Side-chain swaps in an antibody Fv against soluble cytochrome b562

The target was soluble cytochrome b562 from Methylococcaceae, or possibly one domain of it. Its binding site was a mostly helical surface, rich in charged and amide side chains and bordered by loops.

Target sequence: MNTFKKILATIAMTVMTSSAFAVANPSYEDVKSAIDNTLAKVEEAKAALDNGANNEAVIDLVTDARQLQKDIANNVLDLKRNQASNVLKQARSALQSNEPQSAKESLTDALNRYKEIKQLYASNH

Starting antibody Fv: VH: EVQLVQSGAEVKKPGESLKISCKGSGYTFTRYYIGWVRQMPGKGLEWMGIIYPYISYTRYSPSFQGQVTISADKSITTAYLQWSSLKASDTAMYYCARADEDLNDYIPELWGQGTLVTVSS VL: DIVMTQTPLSSPVTLGQPASISCRSSQSLQLSPDEIFLSWLQQRPGQPPRLLIYEASNRFSGVPDRFSGSGAGTDFTLKISRVEAEDVGVYYCMQRWQLPLTFGGGTKVEIK

Here is the predicted structure of the unmutated complex.
């Protein structure tokens, strides 16, 4: 019995023929790590902006956060994740338009939203 | 060139299995959601579900939960839509679509050409 | 599920005349004044859909300026200021507020 892609399945860990094997849902630890990593990246972006980093540097951090948040793979969180990701997009758009005050407001909002996601995830586990 | 290329048209009988494909190229396949959309003959668009290929996270529309399987093979940058037992009511055009990373995770900015599936006795 | 209701054009449009398409959602799609989870798609005959408008009013890359979107909350409008032959097709609104993603029933634009 053997090797899959890196995806884990709680029910079907075996495999073989043409793609017979299952898609794994992320573990509690994987989703928790995704939330924590996203939160940390948003904090890093906000701190960089508050400390006067150039817009391109903050845009890169926000882009990284938007990629990391995709790993928050949980159906209960989908709505709040979608909203928080869009607020990150607002922050990046504001930086691209050289509107750093709007970007600060959006990053603060995003930070609060990912803290709420963390709290929601913890209370349901 | 950034594109989604779907497998060719299928003519099947009820009860047969089918797996259709959507190959992404010209971009980093694992970074984007891929969605599947059904369009029955002469009808509107229906969202079937999405997959995030990096971790194979899938979400189905309630109408399609348990009716199809969405999967991906990131080694060949391909997403799949699969039926274990086709019904005549599965006759439709099926599109895959990729979200635009700059706009939103879910907005389908890049579309495949479609795969016509015909199921008749 | 969020229900999207489109009011289709009741008759064909004469070339060069305007067209207006309405879409209503069963709940608000508005996150903030500038962030609205509503898109418009165009599907020309025999073609896959393509994105026209995102966030209710922003034209996607390559979309002519005769297309404009407006609206807020639950009520949205797509306008074509001067319909051209290439604008024939079916137009769909789509919400991305929550899963499942849902579409309006479509509005067919055709030349009379």

HC and LC mark the binder's heavy and light chains, and residues without a chain label belong to the target. Numbering runs sequentially along each chain shown. Each candidate was compared with the parent, meaning the best design up to that point. All structures and outcomes were computed, and only experiments could confirm them.

1. The first candidate was HC Y54L + LC L31T. The tyrosine, in CDR-H2, had rested against D71, and the leucine, in CDR-L1, against Q83. Predicted affinity fell far below the parent's. LC T31 still met Q83, but HC L54 only grazed D71, and hydrogen bonds to N74 and N82 disappeared elsewhere. The smaller side chains may have loosened the fit, though neither could be blamed alone.

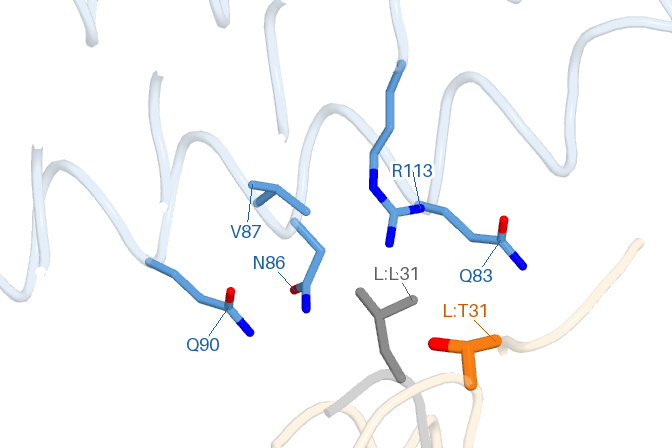
LC L31T near Q83, N86, V87, Q90 and R113, with the old side chain gray, the new one orange and target residues blue. Here and below, any dashes link polar atoms that lie close in one sampled model; only those that persist from model to model count as bonds in the text.

2. HC Y106N + LC W97N replaced an aromatic residue in each CDR3. The tyrosine had hydrogen-bonded to R81 and touched N82, while the tryptophan had covered L79 and bonded to N82 through its backbone. The modelled hold on the target was much weaker. HC N106 made no lasting contact, LC N97 hardly reached L79, and the binder shifted. Two small amides probably could not fill the space the rings had left.

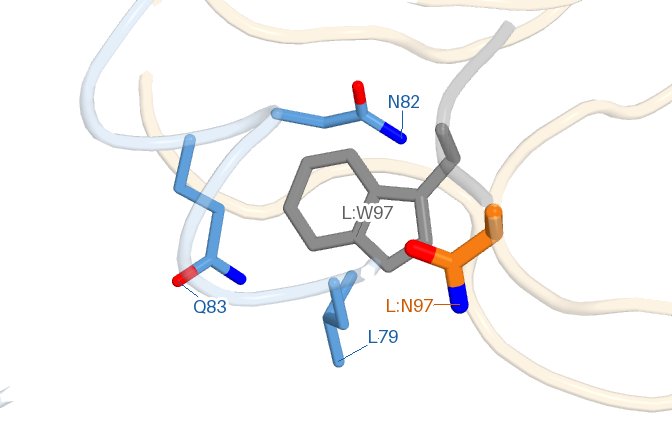
LC W97N beside L79, N82 and Q83.

3. HC Y52I changed a CDR-H2 tyrosine that had hydrogen-bonded to Q67 and D71 and lain against K70 and D71. Per the model, the swap probably lowered affinity sharply. The binder could not be placed reliably, so its new contacts were unknown. Isoleucine lacks both the hydroxyl and the flat ring, a plausible reason for the loss.

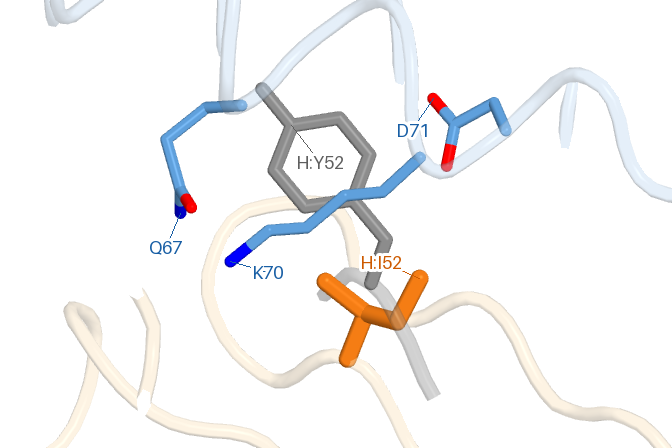
HC Y52I with Q67, K70 and D71.

4. HC E101F + HC N104E altered CDR-H3, where the glutamate's backbone had hydrogen-bonded to R66 and the asparagine had bonded to N82. Computed affinity was greatly diminished versus the parent. No trustworthy arrangement of the complex emerged, so contacts could not show whether the added bulk, the relocated charge or both were responsible.

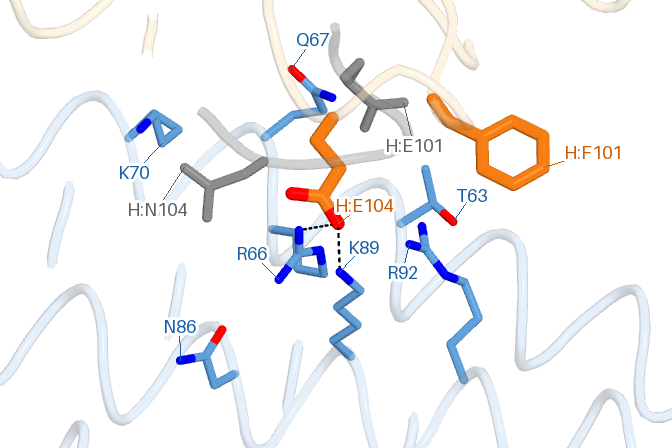
HC E101F + HC N104E among T63, R66, Q67, K70, N86, K89 and R92.

5. HC Y54S put a small polar residue in place of the ring that had rested against D71. In this variant, the predicted hold was far weaker. The binder sat differently, with the serine just brushing D64. The ring may have helped to set the binder's orientation.

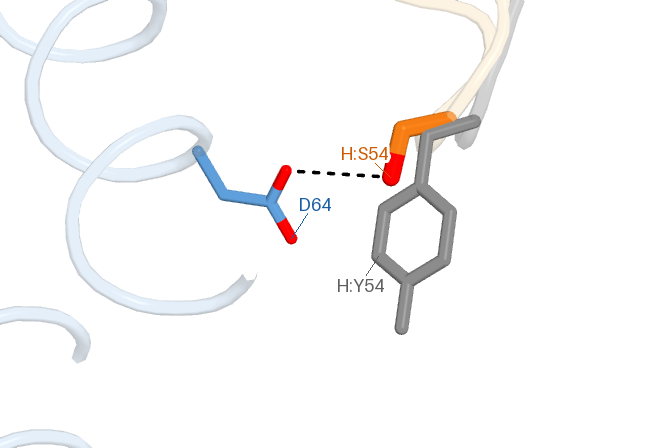
HC Y54S near D64, with the old binder laid onto the new pose.

6. HC I55D introduced a charge at a CDR-H2 position that had only skimmed A24, P26, D71 and A73. The model indicated that this probably cut affinity severely. It gave no dependable placement for the binder. An acid so near D71 might have been repelled, which would explain why such a light contact mattered.

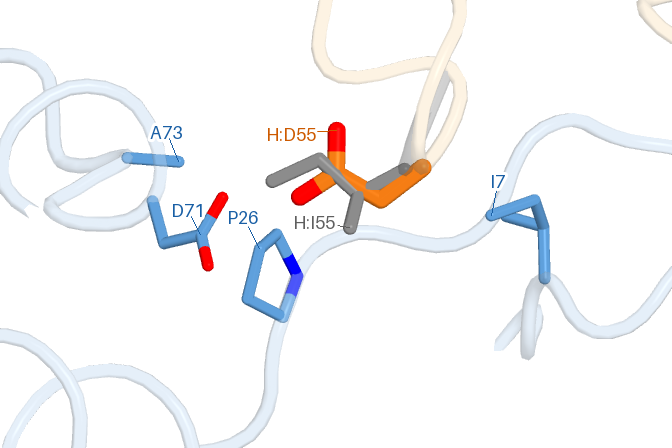
HC I55D laid onto the earlier design's pose, with I7, P26, D71 and A73.

7. LC E35I replaced a CDR-L1 glutamate that had hydrogen-bonded to N86 and touched Q90. Predicted affinity improved over the parent, and this candidate became the new parent. The isoleucine nestled against N86, V87 and Q90, although HC Y33 lost its bond to R81. A branched hydrocarbon probably suited the patch around V87 better than a carboxylate, which is costly to pull out of water.

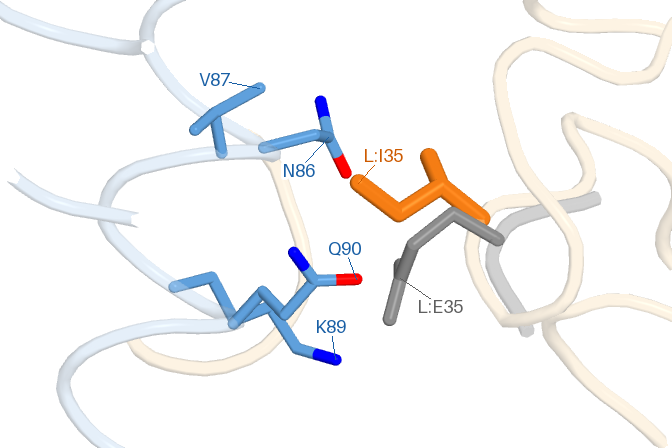
LC E35I with N86, V87, K89 and Q90.

8. HC Y54S was next made in the parent carrying LC I35, where the tyrosine still leaned on D71. The computed hold on the target was much weaker. The serine hydrogen-bonded to D64, but the binder again adopted a different pose. That bond apparently could not compensate for losing the original arrangement.

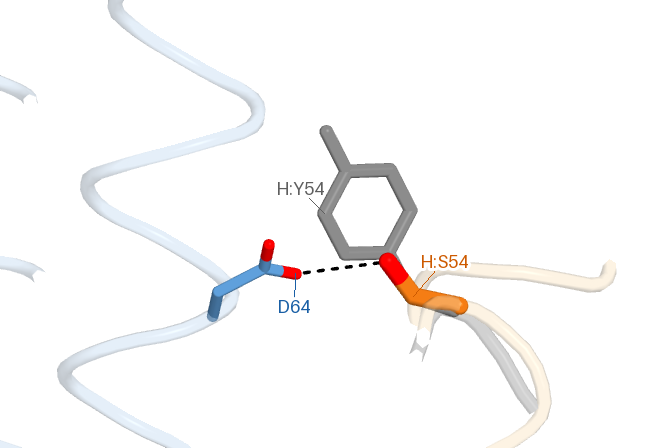
HC Y54S and D64, with the old binder superimposed on the new pose.

9. HC Y52K + LC W97S removed the tyrosine that had bonded to Q67 and D71 and touched K70, along with the tryptophan over L79. According to the model, the pair probably lowered affinity a great deal. HC K52 touched K70 and formed a salt bridge with D71, while LC S97 kept the backbone bond to N82 but lost L79. HC Y57 and HC R59 also lost their bonds to D78. The new charge pair seemingly counted for less than these combined losses.

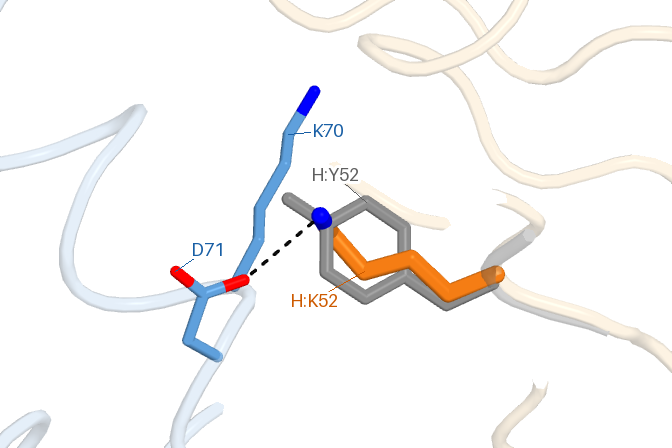
HC Y52K with K70 and D71, the old binder laid onto the new pose.

10. HC N104D turned the CDR-H3 amide that had bonded to N82 into an acid of similar size. Predicted affinity stayed near that of the parent, which was kept. The aspartate bonded to N86 instead, while HC E101 lost its backbone bond to R66 and HC D102 its salt bridge with R92. This loop appeared able to trade some polar contacts at little cost.

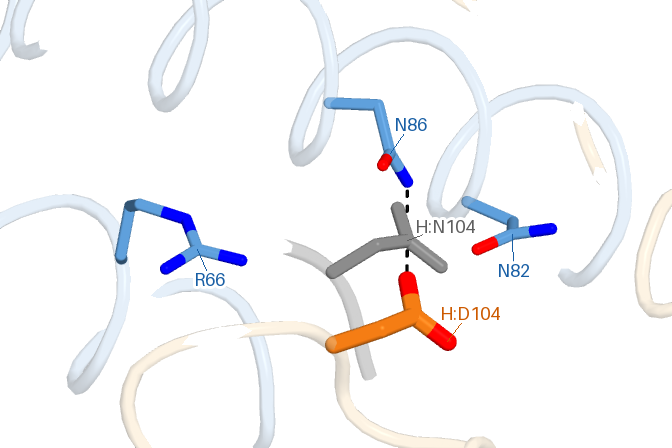
HC N104D among R66, N82 and N86.

11. HC R31N shortened a CDR-H1 arginine that had touched Q67, paired with D71 and bonded to K70 through its backbone. The modelled hold was essentially unchanged, and the swap was not carried forward. Asparagine preserved the Q67 and K70 contacts without the salt bridge. Elsewhere, a bond to R81 returned and one to N82 vanished. The arginine's charge probably added little overall.

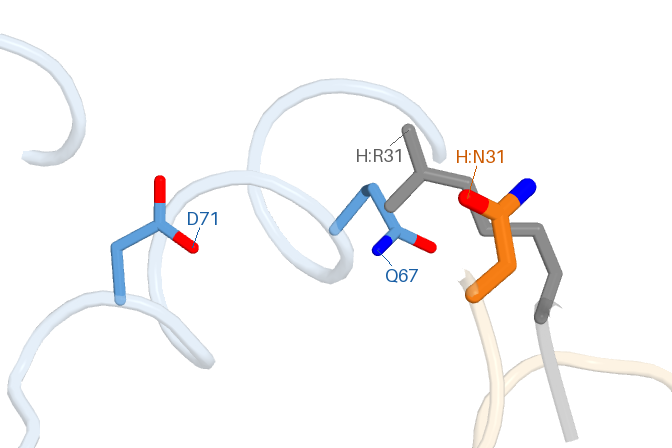
HC R31N beside Q67 and D71.

12. LC L31F enlarged the leucine that lay against Q83 and R113. Per the model, this probably lowered affinity. The phenylalanine met Q83 and V87 but left R113, and LC I35 lost its own contact with V87. The ring may have competed with that neighbor for the same surface.

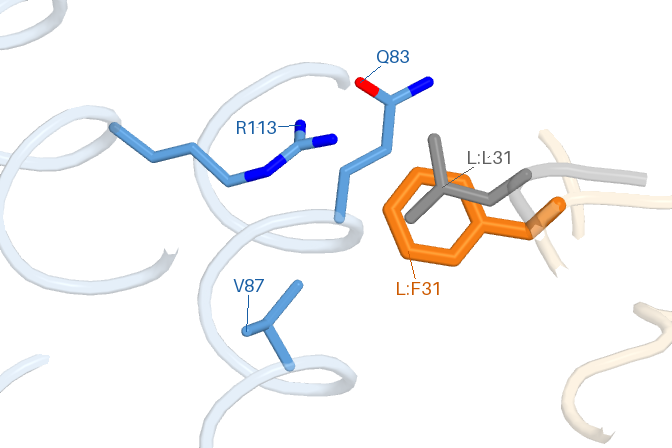
LC L31F with Q83, V87 and R113.

13. HC Y57F + LC R96L removed polar groups from CDR-H2 and CDR-L3. The tyrosine had touched A73, N74 and D78 and bonded to D78 and the N75 backbone. The arginine had bonded to N86 and, through its backbone, to N82. Computed affinity rose above the parent's, making this candidate the new parent. HC F57 settled against P26, A73 and N74, LC L96 kept the backbone bond, and HC L103 and HC D105 gained bonds to R66. The less polar ring may have suited the proline and alanine, and dropping a positive charge may have helped near a site with many basic residues, but neither swap was tested alone.

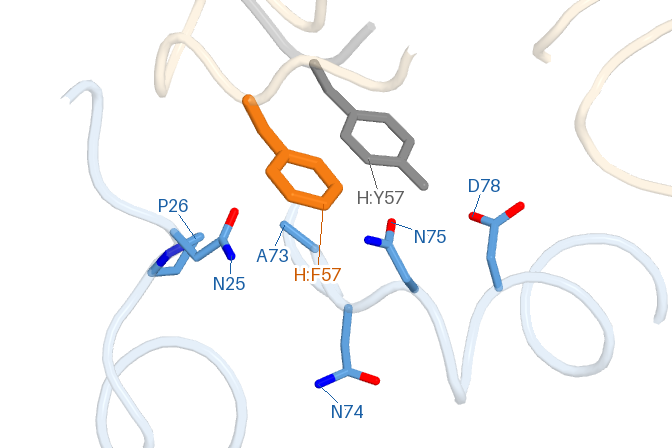
HC Y57F with N25, P26, A73, N74, N75 and D78.

14. HC L103F changed a CDR-H3 leucine whose backbone had hydrogen-bonded to R66. The variant's predicted hold was about the same, so the parent stayed. Phenylalanine made the same bond, though HC Y106 no longer pressed against D78. A contact made through the main chain probably depended little on the side chain.

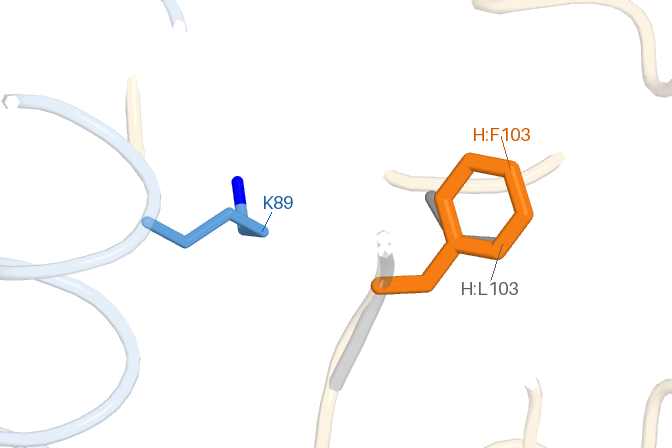
HC L103F shown with K89.

15. HC Y106W enlarged the ring that now lay against D78 and bonded to D78 and R81. The model suggested that affinity probably changed little, and the parent was retained. Tryptophan gave up those hydrogen bonds but spread over D78 and N82, while contacts with N75 and K70 appeared elsewhere. Broader packing may have balanced the missing bonds.

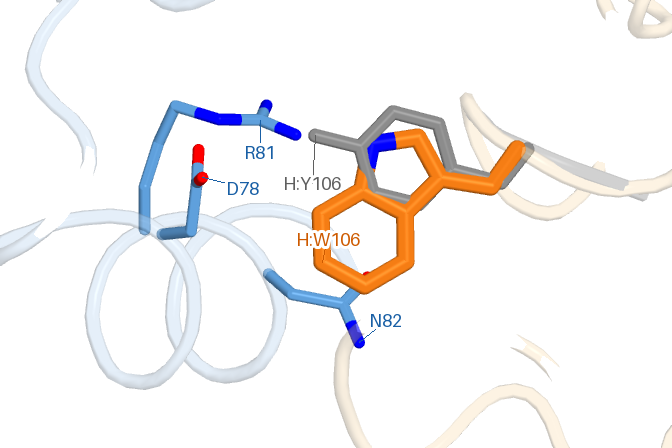
HC Y106W beside D78, R81 and N82.

16. LC L31P + LC L96V replaced the leucine touching Q83 and R113 and the leucine whose backbone bonded to N82. Expected affinity dropped far below the parent's. LC V96 kept its bond, but LC P31 scarcely reached Q83, the binder shifted, and HC D105 lost its links to R66 and S85. Proline may have distorted CDR-L1, although the valine could also have contributed.

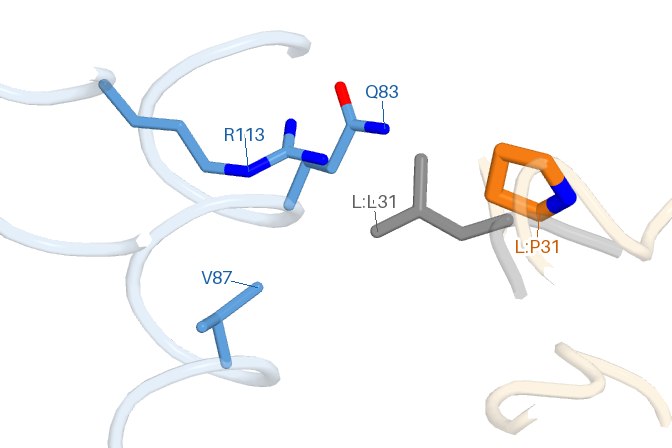
LC L31P with Q83, V87 and R113.

The best design overall was candidate 13, which carried HC Y57F + LC E35I + LC R96L and was predicted to bind far better than the starting Fv.

Final sequence: VH: EVQLVQSGAEVKKPGESLKISCKGSGYTFTRYYIGWVRQMPGKGLEWMGIIYPYISFTRYSPSFQGQVTISADKSITTAYLQWSSLKASDTAMYYCARADEDLNDYIPELWGQGTLVTVSS VL: DIVMTQTPLSSPVTLGQPASISCRSSQSLQLSPDIIFLSWLQQRPGQPPRLLIYEASNRFSGVPDRFSGSGAGTDFTLKISRVEAEDVGVYYCMQLWQLPLTFGGGTKVEIK

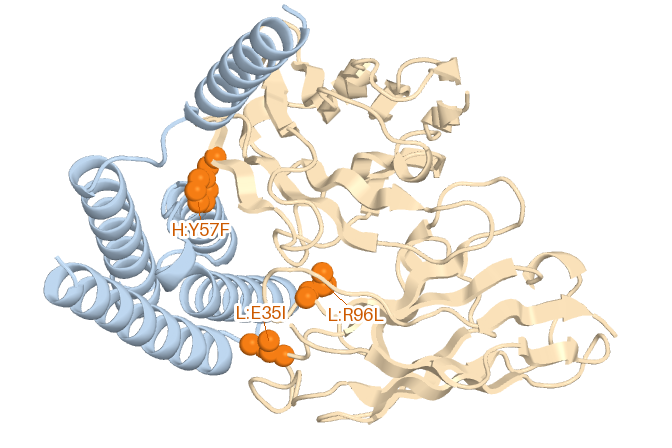
The whole final complex, with the target pale blue, the binder pale orange and side chains that differ from the start as orange spheres.

For this target, the predictions favored aromatic side chains along the helical surface: tyrosines at HC 52 and HC 54 around Q67, K70 and D71, and tyrosine or tryptophan at HC 106 by D78. Tryptophan at LC 97 over L79 probably belonged with them, though it was changed only in pairs. Complementary charges accompanied these rings in the final model, with HC R59 meeting D78, HC D102 meeting R92, HC D105 meeting R66 and R81, and LC E55 meeting K89. None of those charged residues was swapped, so their individual worth remained untested.

The predictions also favored nonpolar residues of suitable size: isoleucine at LC 35 by V87, leucine at LC 31 by Q83 and, as a pair, phenylalanine at HC 57 with leucine at LC 96. HC 31, HC 103 and HC 104 each tolerated the single swap tried there. The results argued against replacing the interface rings with nonaromatic residues, placing an acid at HC 55, crowding LC 31, and making either HC E101F + HC N104E or LC L31P + LC L96V.